# Reading a nanobody's interface with a bacterial nucleotidyltransferase

The starting design is a nanobody that sits across two helical stretches of a bacterial nucleotidyltransferase.

Target sequence: MKLDLSSFERALAALDRGLVRAAGAPGDEELRDACIQRFEFTFELAWKMLKRRLESDLPNPQEVDTMSYRGLIRTGAEQGLIDNVSAWFVYRDKRNLTSHTYDAAKAQEVFGVLADFARDARTLLQRLTQRGASDA

Starting nanobody: QVQLVESGGGLVQAGGSLRLSCAASGFTSSGYVAAWYRQAPGKEREWVAAIDTDGSATKYADSVKGRFTISRDNAKNTVYLQMNSLKPEDTAVYYCYVLTHGQYWGQGTQVTVSA

Computed backbone of the complex, before any changes:
């Protein structure tokens, strides 16, 4: 089954454009909050597409289906899809913080990892795309 | 500590070209968004161009569209601004700006375009 990455690609592109706009307007809290929302969507799509790819590639999809998030990221690294496991744990922690970003300090804390996340998510998308091009 | 060092400024005649460089160092992270700003004498600092973490998204101020190109070389950790068809109104101090876990500014490099 060919993996449909189009939603992940669109969400990441929107986050990238948001970050480019934020770089042109330092201190704009509305742009910051928009970037945080785009991070929420992109993060959810990223790990779900990783999960779907692993379910397709590995011999026991049911084991993948029941993995914790941490197990999923470690397995993604073993399969050459994830380089920095600890960074992806940080992204999960920041994703969990997004329900509290009405607090400006928490919003800044989440915003501070978004450039790192966008780069790592782009790498993941590229690798998932390459794996999809090789599907028999 | 994040450090940004601009270079490539100078004096050039109208219609000429310059390439600015911003060497970035001191990151503990893999990604940053970069921008160029400029400030002419007696004017407020204004945004010129921005580029995302891998160059897939860029944006330009209307006054420089078609003449300026922002790019980056992540292996060298360097951001560039290629400035073509320069006009006297492009005369300014040009500043590198980086957005990562914080916001960082370079010291600036002077660009002077003579008529």
């Amino acid at each position: 089954m060919k993996l449909d990455l189009s939603s992940f690609e669109r969400a990441l592109a929107a986050l990238d454009r948001g970050l480019v706009r934020a770089a042109g307007a330092p201190g704009d809290e509305e742009l910051r909050d928009a970037c945080i929302q785009r991070f929420e969507f992109t993060f959810e799509l990223a790990w779900k597409m990783l999960k779907r790819r692993l379910e397709s590639d590995l011999p026991n999809p049911q084991e993948v289906d029941t993995m914790s998030y941490r197990g999923l990221i470690r397995t993604g690294a073993e399969q050459g899809l994830i380089d920095n496991v600890s960074a992806w744990f940080v992204y999960r922690d920041k994703r969990n913080l997004t329900s509290h970003t009405y607090d400006a300090a928490k919003a800044q804390e989440v915003f501070g990892v978004l450039a790192d996340f966008a780069r790592d998510a782009r790498t993941l998308l590229q690798r998932l795309t390459q794996r999809g091009a090789s599907d028999a | 500590q994040v450090q940004l060092v601009e270079s490539g400024g100078g004096l050039v005649q109208a219609g000429g070209s310059l390439r600015l460089s911003c060497a970035a160092s001191g990151f503990t992270s893999s990604g940053y968004v970069a921008a160029w700003y400029r400030q002419a004498p007696g004017k407020e600092r204004e945004w010129v161009a921005a580029i995302d973490t891998d160059g897939s998204a860029t944006k330009y101020a209307d006054s420089v569209k078609g003449r300026f190109t922002i790019s980056r070389d992540n292996a060298k950790n360097t951001v560039y601004l290629q400035m073509n068809s320069l006009k006297p109104e492009d005369t300014a101090v040009y500043y590198c700006y980086v957005l990562t876990h914080g916001q960082y500014w370079g010291q600036g490099t002077q660009v002077t375009v003579s008529a």

Numbering is sequential along each chain, not an antibody scheme. In CDR1, Ser29, Ser30 and Gly31 hydrogen-bond to target Asp116. In CDR2, Ala50 rests on target Val20, Asp52 on target Asp16 and Thr53 on target Ala115. In CDR3, Leu99 meets target Phe111, while framework Tyr37 hydrogen-bonds to the backbone of target Ala23 and Gly24.

All structures and outcomes here come from comparing computed models of the interface, not from measurement. Each trial alters the current lead, the best nanobody so far.

## CDR3 beside target Phe111 and Ala115

What do p.Leu99Gln and p.Thr100Asp do together in CDR3? The pair comes out behind in the prediction. Gln99 still lies against target Phe111, but where Thr100 grazed target Gly112 and Ala115, Asp100 brings a negative charge near target Asp116. Repulsion, a more polar partner for the aromatic ring, or both may outweigh the hydrogen bonds gained elsewhere.

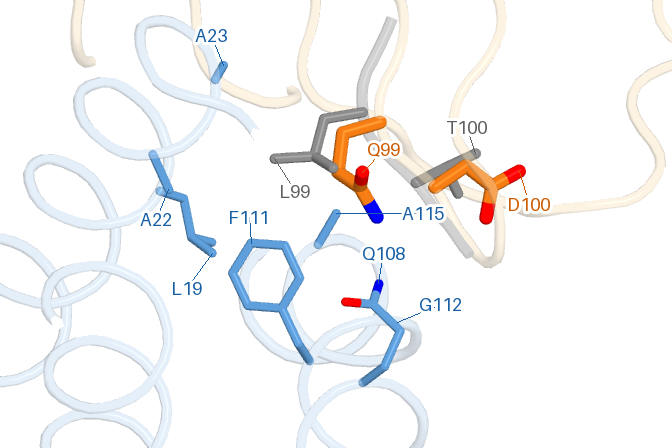
Replacements p.Leu99Gln and p.Thr100Asp, with old side chains gray, new ones orange, and target residues including Phe111 and Ala115 blue. Here and below, any dashes link polar atoms that lie close in one sampled model; the text goes by what most predictions agree on, which may be fewer bonds.

How does p.Thr100Ile fare alone? It scores far below the starting design. A small polar side chain becomes larger and hydrophobic, and the nanobody can no longer be placed reliably, so no contacts are available to explain why.

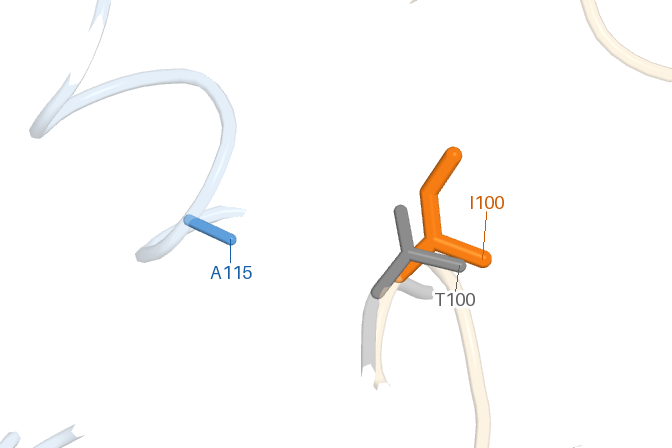
Replacement p.Thr100Ile beside target Ala115.

What about p.Leu99His with p.Thr100Val? Predicted binding is much weaker, again without a trustworthy arrangement of the complex. As in the preceding trials, Thr100 loses its hydroxyl, though histidine could also be responsible. The starting design remains the current lead.

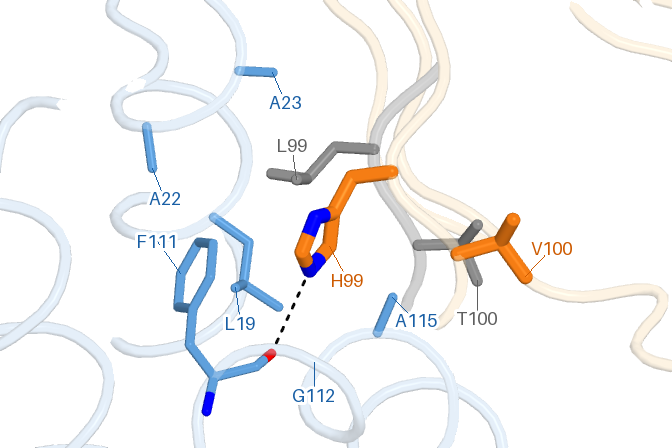
Replacements p.Leu99His and p.Thr100Val near target Phe111, Gly112 and Ala115.

## The loops facing target Val20 and Gly112

What follows from p.Ala57Thr in CDR2 and p.His101Lys in CDR3? The pair comes out ahead in the prediction, and both replacements enter the current lead. Ala57 only skimmed the target, whereas Thr57 presses against target Arg17 and Val20, and binder Val33 now also reaches that valine. Lys101, like the histidine, makes only glancing contact. Fuller packing by threonine is a plausible cause, but neither replacement is tested alone.

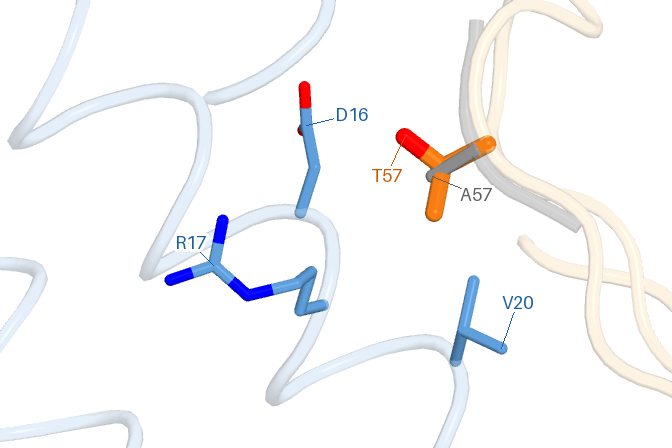
Replacement p.Ala57Thr with target Asp16, Arg17 and Val20.

How does p.Tyr32Phe in CDR1 combine with p.Leu99Val and p.Lys101Asn in CDR3? The combination is predicted to be strongly deleterious. Position 32 stays peripheral, and Asn101 gains a backbone hydrogen bond to target Gly112. The shorter Val99 keeps target Phe111 but loses leucine's contact with target Ala22, and binder Val33 leaves target Val20. Thinner hydrophobic packing may explain the drop.

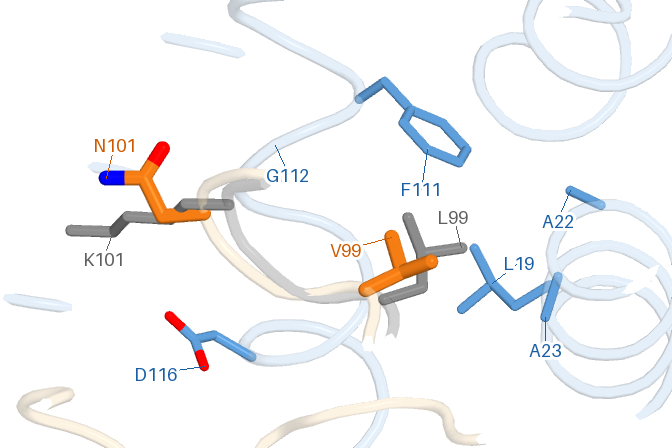
Replacements p.Leu99Val and p.Lys101Asn near target Ala22, Phe111 and Gly112.

## Around target Asp16 and Arg119

What is the effect of p.Asp52Asn in CDR2? Predicted binding is stronger, and Asn52 joins the current lead. Asp52 held its negative charge close to that of target Asp16. Asparagine is similar in size but neutral, and its amide can donate a hydrogen bond, which it now forms with that aspartate. Trading repulsion for attraction probably explains the gain, perhaps helped by binder Ala50 settling on target Val20 and binder Ser29 bonding to target Arg119.

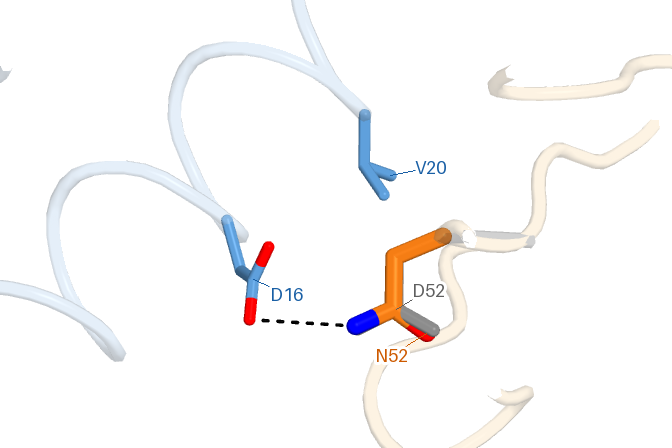
Replacement p.Asp52Asn with target Asp16 and Val20.

Next door, what does p.Thr53Val do? It is predicted to be neutral and is not kept. Valine preserves threonine's contacts with target Ala115 and Arg119 and adds target Ala118, suggesting that neither the hydroxyl nor the extra contact matters much.

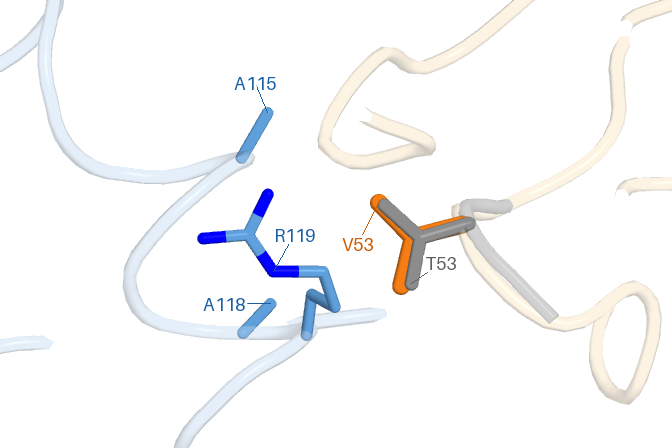
Replacement p.Thr53Val with target Ala115, Ala118 and Arg119.

And p.Asn52Val? It scores far below the current lead. Valine still touches target Asp16 but cannot hydrogen-bond to it, which likely leaves the carboxylate poorly partnered. Binder Asp54 also ends up near that like charge, and the bond from binder Ser29 to target Arg119 disappears.

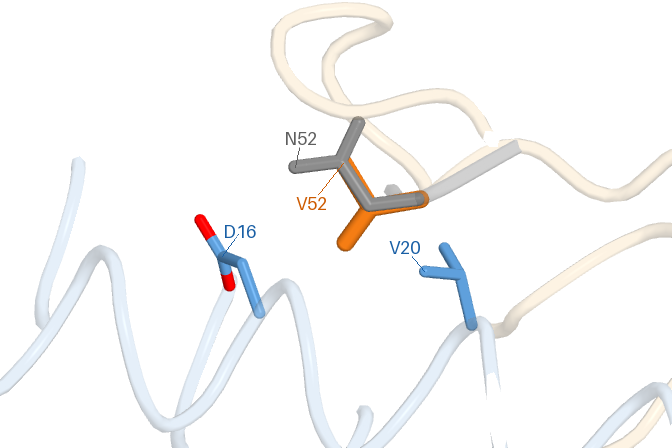
Replacement p.Asn52Val beside target Asp16 and Val20.

What happens with p.Thr53Arg in CDR2 and p.Gln103Ser in CDR3? The design falls far behind in the prediction, and its placement becomes uncertain. Thr53 lay against target Ala115 and Arg119, where a long, positive side chain might be crowded or repelled. Gln103 only brushed target Pro26 and Gly27, but its replacement cannot be ruled out as a cause.

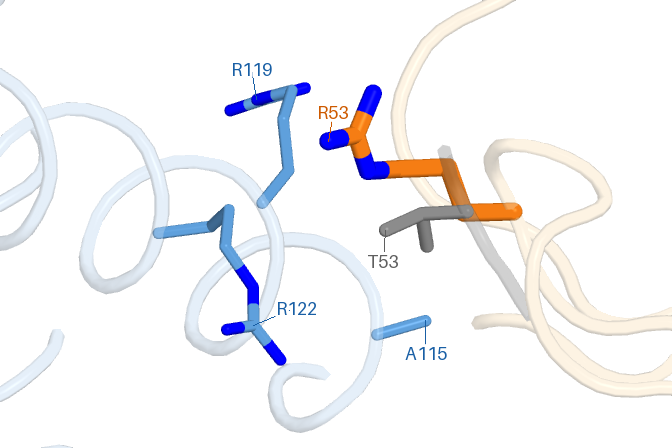
Replacement p.Thr53Arg among target Ala115, Arg119 and Arg122.

How do p.Ile51His and p.Asn52Ser fare in CDR2? Predicted binding is far weaker, and no dependable model of the complex emerges. Serine may be too short to reproduce asparagine's bond to target Asp16. Ile51 hardly met the target, so histidine there might instead disturb the nanobody's own structure.

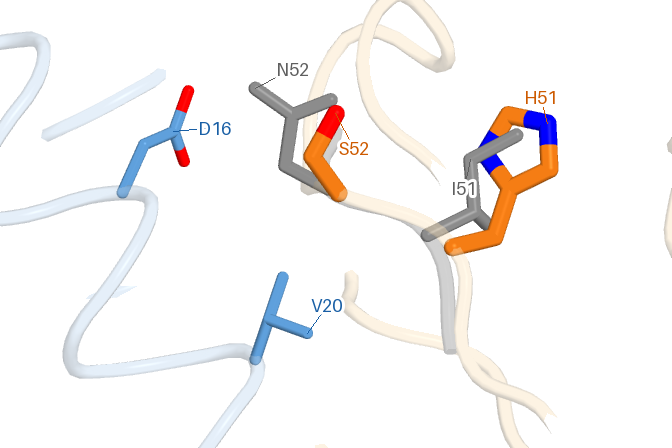
Replacements p.Ile51His and p.Asn52Ser near target Asp16 and Val20.

What comes of p.Gly31Tyr in CDR1 with p.Lys101Met in CDR3? Together they are predicted to be highly deleterious. Tyr31 leans on target Asp116 and Arg119, which glycine scarcely reached, and position 101 exchanges a backbone hydrogen bond with target Gly112 for contact with target Val113. Meanwhile binder Ser29 and Thr53 lose their interactions with target Arg119, and binder Ala50 leaves target Val20. The new contacts may come at the cost of displacing existing ones.

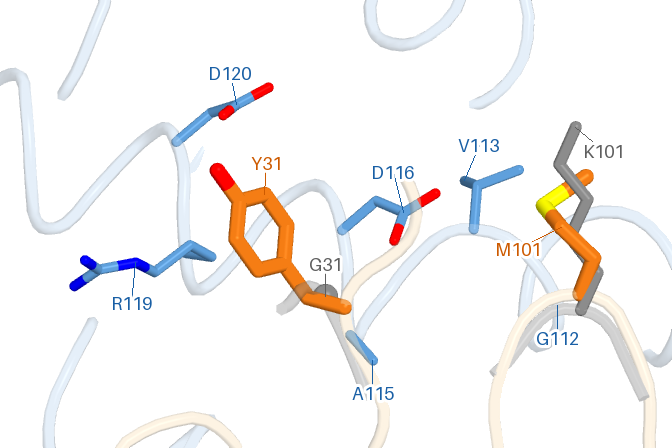
Replacements p.Gly31Tyr and p.Lys101Met with target Gly112, Val113, Asp116 and Arg119.

Where does p.Asn52Thr land? It scores far below the current lead. Despite its hydroxyl, Thr52 touches target Asp16 without hydrogen-bonding to it. As with valine, binder Ser29 loses its bond to target Arg119 and binder Thr53 leaves target Ala115. The site seems to need the amide's reach and geometry as well as polarity.

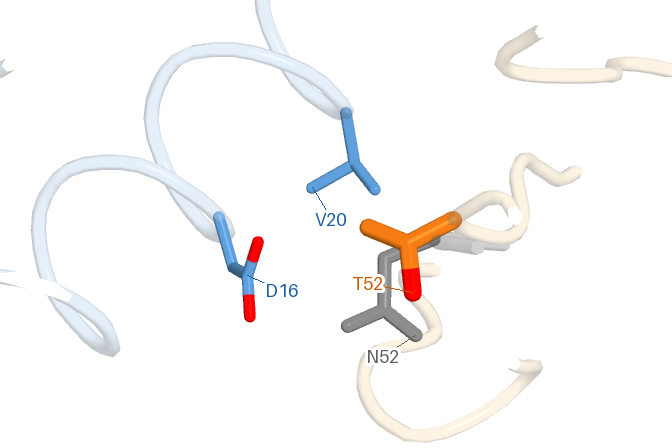
Replacement p.Asn52Thr next to target Asp16 and Val20.

## The surface spanning target Leu19 and Ala115

What results from p.Gly31Ala in CDR1 with p.Leu99Ile and p.Gln103Thr in CDR3? The set is predicted to be beneficial, and all three pass into the current lead. Ala31 fits against target Ala115 and Arg119, and its backbone hydrogen-bonds to target Asp116. Ile99 retains leucine's contacts with target Ala22, Ala23 and Phe111, while Thr103 has no lasting contact. Binder Ala35 gains target Ala23, and binder Ser29 now bonds to target Arg119 through backbone. A methyl group at position 31 may fill space too tight for tyrosine, although the credit cannot be divided.

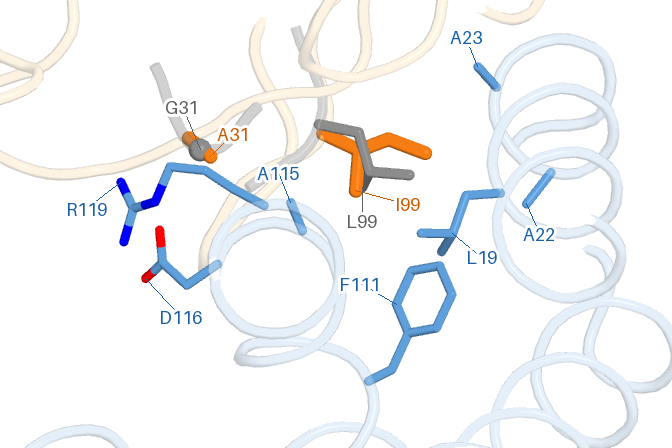
Replacements p.Gly31Ala and p.Leu99Ile with target Ala22, Ala23, Phe111, Ala115, Asp116 and Arg119.

How does p.Thr53Val behave in this background? It scores about level with the current lead, so threonine stays. Valine adds target Ala118 and Arg119 to the existing contact with target Ala115, but wider contact again brings no clear predicted gain.

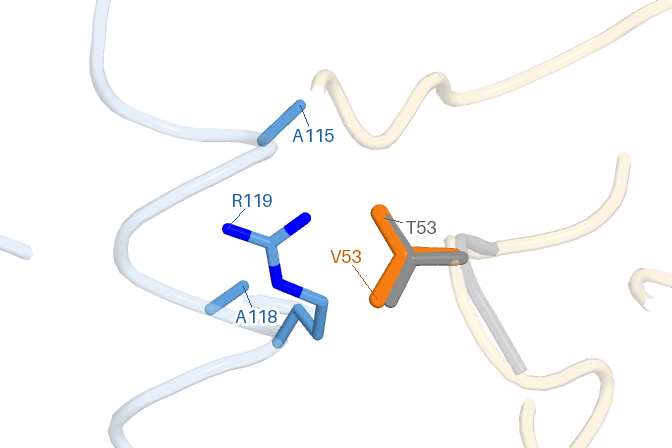
Replacement p.Thr53Val beside target Ala115, Ala118 and Arg119.

What about p.Val33Tyr in CDR1 with p.Thr57Gly and p.Thr58Leu in CDR2? The design comes out far behind in the prediction. Tyr33 keeps valine's contact with target Leu19, spreads onto target Val20 and Ala115, and hydrogen-bonds to target Asp16. However, Gly57 gives up threonine's packing on target Asp16, Arg17 and Val20, and Leu58 finds no stable partner. Binder Ala50 and Lys59 also lose target Val20. The bulky ring may push CDR2 away, glycine may loosen it, or both.

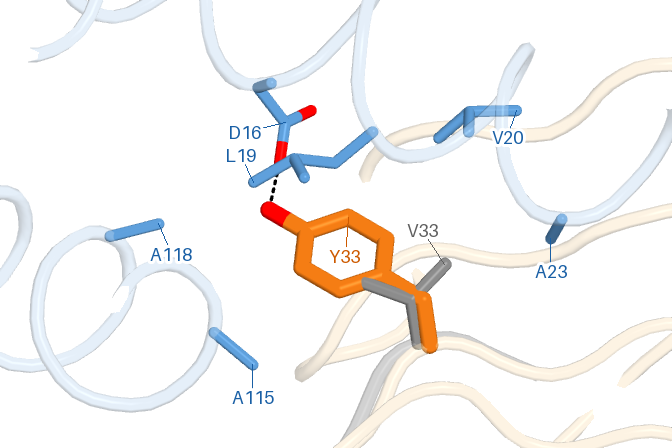
Replacement p.Val33Tyr with target Asp16, Leu19, Val20 and Ala115.

## The whole interface

The best design carries p.Gly31Ala, p.Asp52Asn, p.Ala57Thr, p.Leu99Ile, p.His101Lys and p.Gln103Thr. It scores far above the start, and its interface is predicted with confidence.

Its sequence: QVQLVESGGGLVQAGGSLRLSCAASGFTSSAYVAAWYRQAPGKEREWVAAINTDGSTTKYADSVKGRFTISRDNAKNTVYLQMNSLKPEDTAVYYCYVITKGTYWGQGTQVTVSA

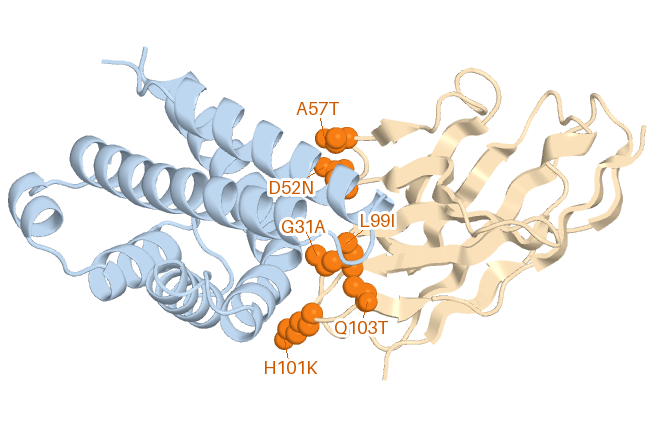
The final complex, with the target pale blue, the binder pale orange and side chains that differ from the start as orange spheres.

The predictions favor a neutral amide at binder position 52, donating a hydrogen bond to target Asp16. This is the clearest lesson, since aspartate, valine and threonine each score below asparagine in direct comparisons. With less certainty, because they arrive with other replacements, the predictions favor a small alanine at 31, threonine at 57 against target Arg17 and Val20, and isoleucine or leucine at 99 spanning target Ala22, Ala23 and Phe111. Position 53 accepts threonine or valine. Binder Tyr37, Trp47 and Tyr97, never varied, provide aromatic contacts along the target stretch from Ala23 to Pro26.

The predictions disfavor acidic side chains beside target Asp16 and perhaps Asp116, and every design that replaces binder Thr100 falls behind. So do the combinations with tyrosine at 31 or 33 or arginine at 53. Overall, they favor modestly sized side chains that complete a local fit while preserving the contacts around target Val20 and Arg119.